Recognition of a Vibrionaceae transcriptional regulator by a nanobody

The target, a transcriptional regulator from Vibrionaceae: MHCQKPLYQCFFKAQDRFQDKLTQGGFEPDVIQDYIHSTMNLSSFYEPGAMHENTLLCELFLRRLYFDMLDAIQDPVRSRIFRRVCLDSIHTPLLCLKRFYYHWDDGDIRFLQLQQQLQRIQAPLD

The starting nanobody: QVQLVESGGGLVQAGGSLRLSCAASGSIRMIIDMGWYRQAPGKQRELVATIDSFGDTNYADSVKGRFTISRDNAKNTVYLQMNSLKPEDTAVYYCRHETVSPDGPFDYWGQGTQVTVSS

Predicted structure:
């Protein structure tokens, strides 16, 4: 049985590293992977069917990761390399959210909205 | 570490309206849920309304259609619009924030604000 305290500590440590725009170089490849992996570990503790199921928390953590990465892709303060790696990696949380939402009758609509938000920032137009 | 400050209570005539606010101060990492509870003298504290991080609301039957909960995520503030007030709504109203920190989930409560509805 996993203790949830280390899961939260890892998640917030990784989130803090991800959100620190002032780190020199602005590009540490493990920062993005650590945030993704810590989020997957924490959210899976609460996922549908788990011993400690809490679908509200599972959704909360997965969405926080997705929108943090989506914001980072669009943030001109971030280095171009950091933004590129976020763009290349954002499919991972998006697929986790797809798997989560397809437990619900309206899940395909909720997932489509997330996918469209990513498509809008990839388009060359406004 | 987090403090909740309610405002907007007071004395009002039956049929009137009040708007309660609850602002969180301190370091908040993530909010799960916000809500309002009330306690009349000699009675147990009861749920009035909740709103989660996605905007989904829940209301006690006694207030449905009269009270509206809302939130401002940028300010970590929850509001309770109370319309068509009745003397039985007289109570101390408490706000509650369910939050997440590196040590896990925590509940925070305000000190309460008095609402008095005169006939």
């Amino acid at each position: 049985m996993h203790c949830q305290k280390p899961l939260y500590q890892c998640f917030f440590k990784a989130q803090d590293r991800f959100q620190d725009k002032l780190t020199q170089g602005g590009f540490e490849p493990d920062v993005i992977q650590d945030y993704i992996h810590s989020t997957m570990n924490l959210s899976s503790f609460y996922e549908p069917g788990a011993m400690h199921e809490n679908t509200l928390l599972c959704e909360l953590f997965l969405r926080r990761l997705y929108f943090d990465m989506l914001d980072a892709i669009q943030d001109p303060v971030r280095s171009r390399i950091f933004r590129r790696v976020c763009l290349d990696s954002i499919h991972t949380p998006l697929l986790c959210l797809k798997r989560f939402y397809y437990h619900w009758d309206d899940g395909d609509i909720r997932f489509l909205q997330l996918q469209q938000q990513l498509q809008r920032i990839q388009a060359p137009l406004d | 570490q987090v403090q909740l400050v309610e405002s907007g209570g007071g004395l009002v005539q039956a049929g009137g309206s009040l708007r309660l606010s609850c602002a969180a101060s301190g370091s908040i990492r993530m909010i799960i849920d916000m809500g309002w509870y009330r306690q009349a003298p000699g009675k147990q504290r009861e749920l009035v309304a909740t709103i989660d991080s996605f905007g989904d609301t829940n209301y006690a039957d006694s207030v449905k259609g009269r009270f509206t909960i809302s939130r401002d995520n940028a300010k970590n503030t929850v509001y309770l619009q109370m319309n068509s007030l009745k003397p039985e709504d007289t109570a101390v109203y408490y706000c509650r924030h369910e939050t997440v920190s590196p040590d896990g989930p925590f509940d925070y409560w305000g000190q309460g604000t008095q609402v008095t509805v005169s006939s």

The site is a helical surface where the target's aromatic Y8, F12 and F61 and aliphatic L56, L57 and L60 lie among polar and charged residues. The nanobody meets it with R29, M30 and I32 of CDR1, D52 and F54 of CDR2, and V100, P102 and P105 of CDR3. Numbering runs sequentially along each chain and follows no antibody scheme.

All structures and outcomes here are computed predictions, not laboratory measurements. Each step mutates the best nanobody so far, called the reference, and is judged against it.

1. R29S shortens a CDR1 arginine that lies against target F12, hydrogen-bonds to Q15 and forms a salt bridge with D16. Predicted binding is weaker than that of the reference, and R29 stays. The variant has no reliable placement on the target, probably because serine lacks both the reach and the charge for these interactions.

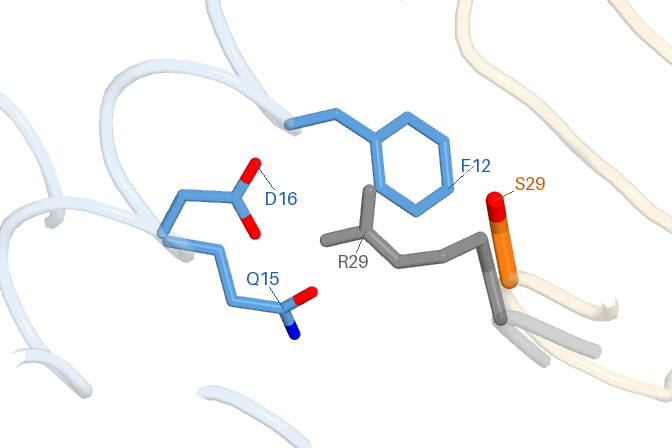
R29S beside target F12, Q15 and D16, with the old side chain in gray, the new one in orange and target residues in blue. In every panel, a dashed line is a polar contact in that particular model; the discussion ignores those that don't recur across predictions.

2. N58K puts a positive charge at a CDR2 position with no lasting target contact. Following the mutation, the modelled complex is more stable, and the variant becomes the reference. The lysine finds no consistent partner either, so the contacts do not explain the gain.

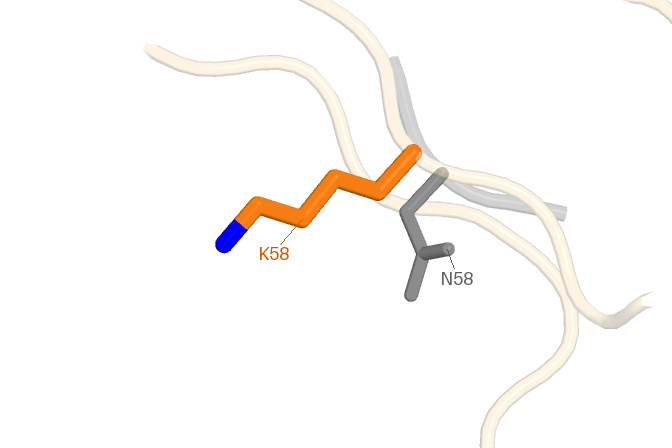
N58K, with no target residue near enough to be drawn.

3. M30I alters a CDR1 residue that, in the reference, nestles against target F11, F12, L60, F61 and R64. Incorporating it is expected to reduce affinity sharply, so methionine is retained. No well-defined complex emerges. Both residues are hydrophobic, which points to shape: flexible, unbranched methionine can probably thread between side chains where β-branched isoleucine cannot.

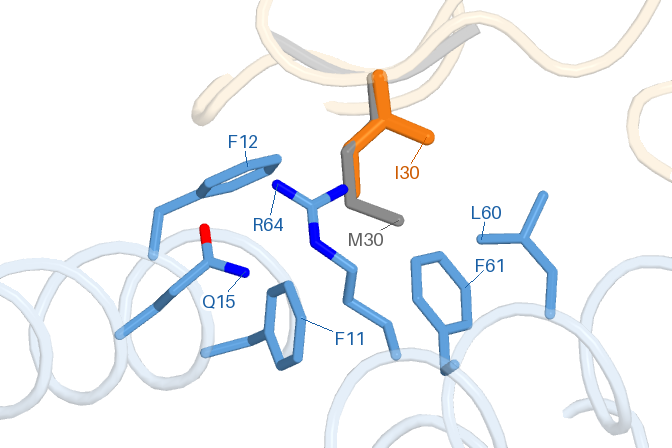
M30I among target F11, F12, Q15, L60, F61 and R64.

4. V100D places a carboxylate in CDR3, where valine touches target Y8, F12 and F61. Against the reference, computed binding is far weaker, and the mutation is dropped. The variant's position on the target is uncertain. A likely cause is the cost of stripping water from a charge to bury it among aromatic rings.

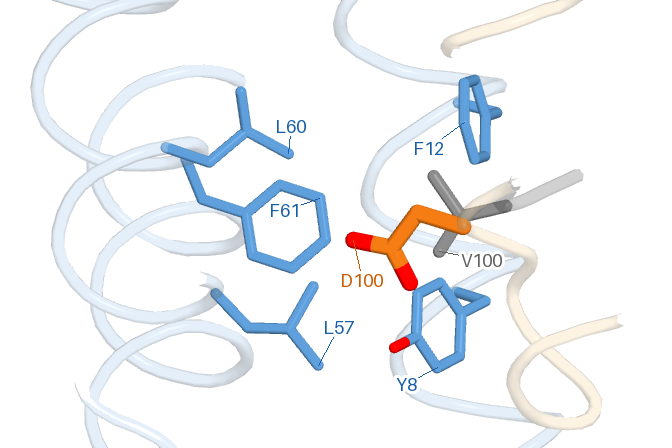
V100D laid onto the reference pose, with target Y8, F12, L57, L60 and F61.

5. G104S adds a small side chain to a CDR3 glycine that only grazes target Y8. After this change the predicted complex is much less stable, and glycine stays. No dependable binding mode is found. With so little contact to lose, the cause may lie in the backbone, since glycine permits turns that other residues strain to make.

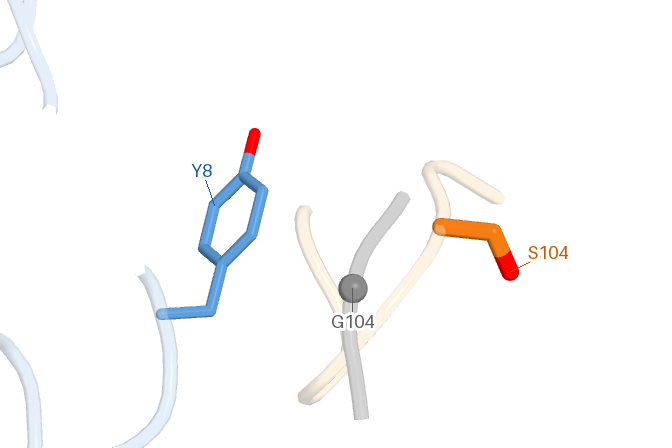
G104S next to target Y8.

6. V100Y sets a large aromatic ring in place of the valine that meets target Y8, F12 and F61. It is predicted to lower affinity greatly, and the reference is unchanged. The nanobody no longer settles into a clear orientation. Tyrosine often suits aromatic neighbours, but here it probably exceeds the space available.

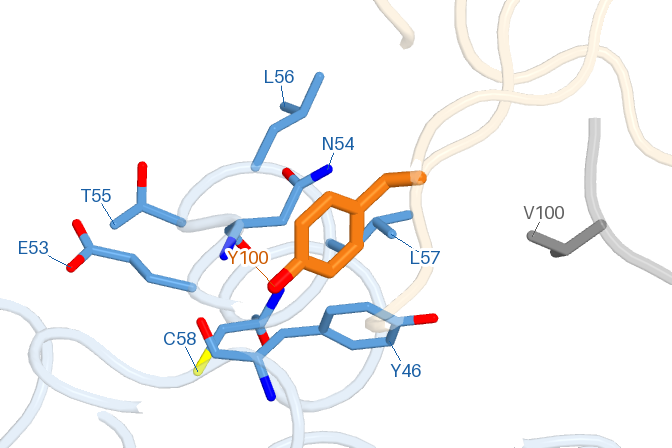
V100Y superimposed on the reference pose, with target Y46, E53, N54, T55, L56, L57 and C58.

7. S101A and G104P change CDR3 together, where the serine brushes target Y8 and F12 and the glycine brushes Y8. The pair gives far weaker predicted binding than the reference, and neither is kept. The variant cannot be placed with confidence, and the two effects cannot be separated. Still, proline restricts the backbone, so the result agrees with step 5 in suggesting a need for glycine at 104.

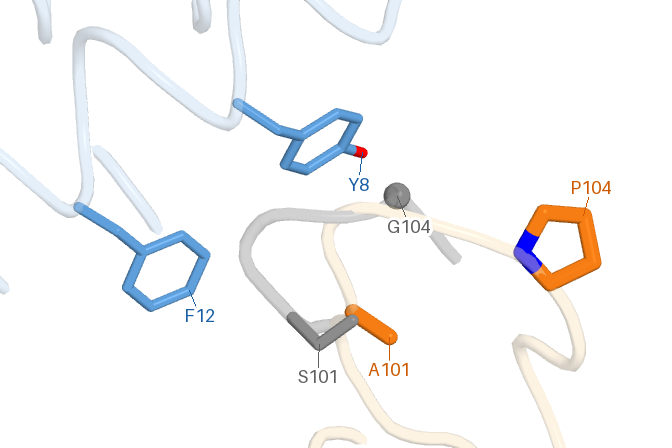
S101A and G104P laid onto the reference pose, near target Y8 and F12.

8. I32V trims one carbon from a CDR1 side chain resting on target L56 and L57. With this mutation the computed complex is more stable, and V32 joins K58 in the reference. Valine keeps those contacts and also touches target L60, while binder D103 gains a salt bridge to target K5. The smaller residue may let the nanobody seat more closely.

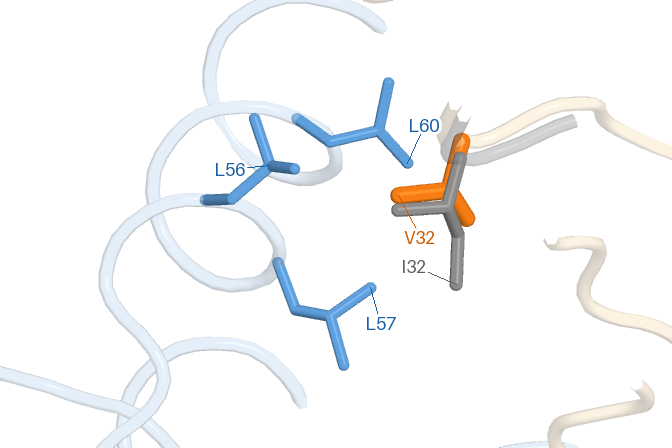
I32V against target L56, L57 and L60.

9. S101I puts a branched hydrophobic residue in place of the serine that skims target Y8 and F12. It is expected to reduce affinity and is not carried forward. Isoleucine makes only glancing contact with F12. Binder P105 gains target L57, but binder V100 loses F61 and P102 loses F12, suggesting that the added bulk displaces the loop.

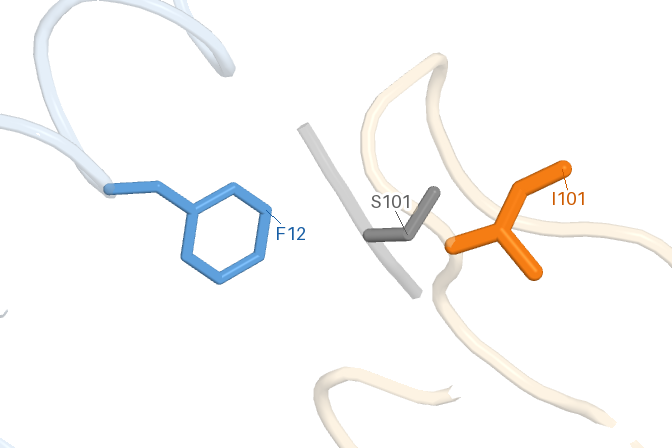
S101I near target F12.

10. V100N offers a neutral amide to target Y8, F12 and F61, the valine's partners. Relative to the reference, modelled binding is far weaker, and valine remains. The variant shows no trustworthy bound arrangement. Charge alone therefore seems not to explain step 4: the results for aspartate, tyrosine and asparagine together imply a need for a compact, nonpolar residue.

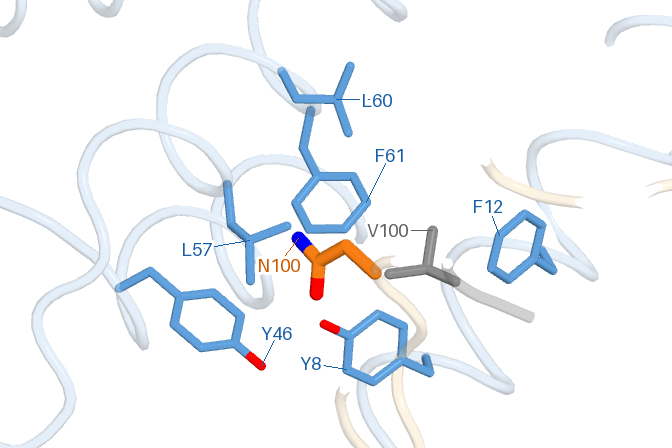
V100N overlaid on the reference pose, with target Y8, F12, Y46, L57, L60 and F61.

11. S53I enlarges a CDR2 serine that scarcely reaches target L60. Following the mutation, the predicted complex is less stable, so serine is kept. Isoleucine does pack against L60, but binder M30 loses its contact with target F61. The new contact apparently comes at the expense of a more valuable one.

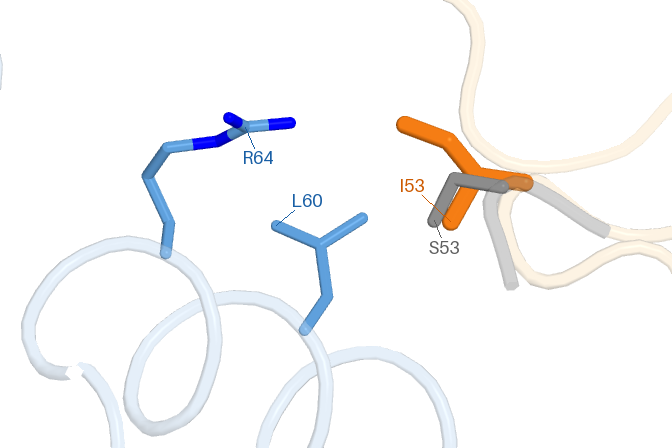
S53I beside target L60 and R64.

12. F54L and E98S are made together. In CDR2, F54 lies across target L56, E59, L60 and R63, whereas E98 in CDR3 has no persistent partner on the target. Incorporating both is predicted to boost affinity, and both enter the reference. L54 retains only E59 and R63, and S98 makes no regular contact. These contacts do not account for the gain, and this step cannot assign it to either mutation.

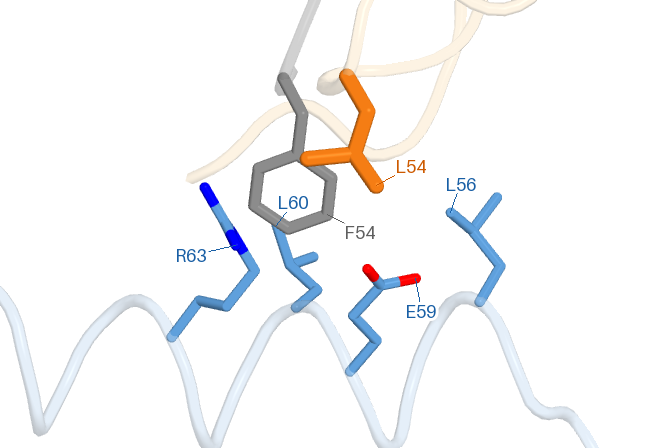
F54L with target L56, E59, L60 and R63.

13. L54F and S101I replace the leucine resting on target E59 and R63 and the serine lightly touching Y8 and F12. Compared with the reference, computed binding is far weaker, and both are discarded. Phenylalanine recovers target L56 and L60, while isoleucine just grazes F12. Broader contact at 54 thus does not appear to offset a CDR3 mutation that was already unfavorable in step 9.

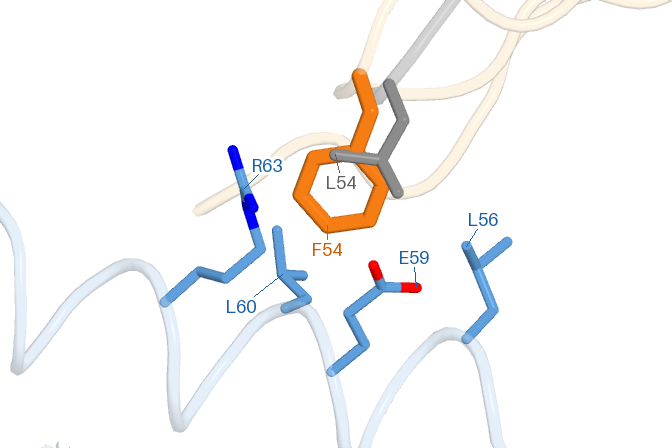
L54F with target L56, E59, L60 and R63.

14. S101I is now made alone, again replacing the serine that brushes target Y8 and F12. The resulting complex is predicted to be less stable, and the reference stands. I101 hardly meets F12. Binder D56 gains a salt bridge to target R110 and binder P105 reaches L57, but binder M30 and P102 both lose F12, which probably outweighs those gains. The setback is smaller than in step 13, suggesting that leucine is preferable to phenylalanine at 54, at least alongside I101.

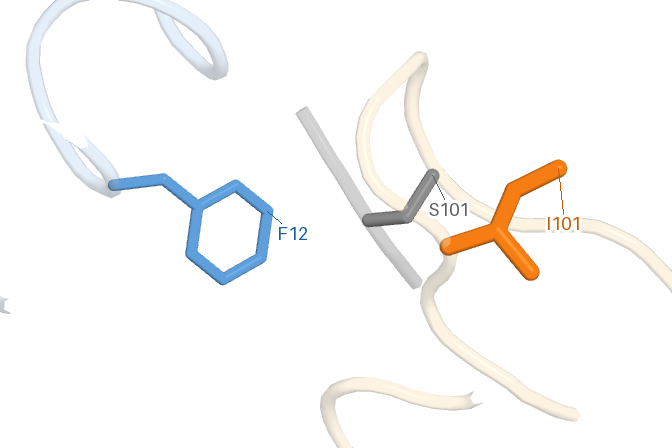
S101I beside target F12.

15. P102L exchanges a CDR3 proline that sits against target F12 for a more flexible hydrophobic residue. The mutation is expected to reduce affinity, and proline is retained. Leucine still lies against F12, so the contacts offer no explanation. Proline's ring may help hold the loop in shape.

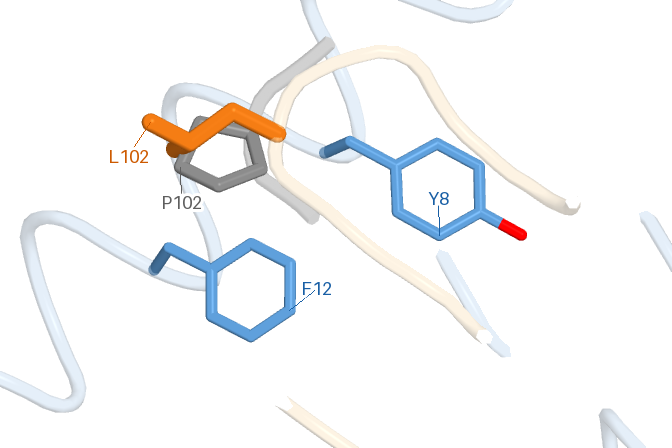
P102L near target Y8 and F12.

The best design overall carries I32V, F54L, N58K and E98S: QVQLVESGGGLVQAGGSLRLSCAASGSIRMIVDMGWYRQAPGKQRELVATIDSLGDTKYADSVKGRFTISRDNAKNTVYLQMNSLKPEDTAVYYCRHSTVSPDGPFDYWGQGTQVTVSS

Its predicted binding is far stronger than that of the starting nanobody, although confidence in the modelled interface is only moderate.

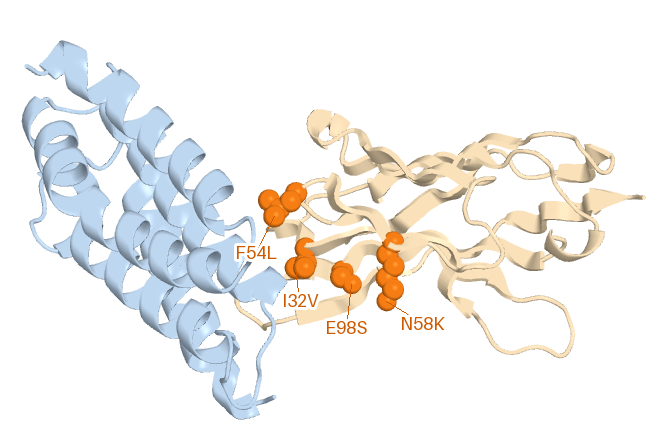
The final complex, with the target in pale blue, the nanobody in pale orange and side chains that differ from the start as orange spheres.

The predictions favor a binder that fits this target's hydrophobic surface with closely sized side chains. At the centre, they call for flexible M30 against target F11, F12, L60, F61 and R64, and compact, nonpolar V100 against Y8, F12 and F61. Binder V32 suits target L56 and L57, with binder D52 also touching L56. Charge pairing completes the fit: the long, positive binder R29 engages target Q15 and D16, and binder D103 pairs with target K5.

In CDR3 the predictions favor small S101, proline at 102 and glycine at 104, in a loop that lays P102 on target F12 and P105 on target Q4 and Y8. They also favor binder K58, and L54 together with S98, for reasons the contacts leave open. They disfavor shortening R29 to serine, β-branching at 30, polar or bulky residues at 100, and isoleucine at 53 or 101, where new contacts come with the loss of existing ones to target F12 or F61.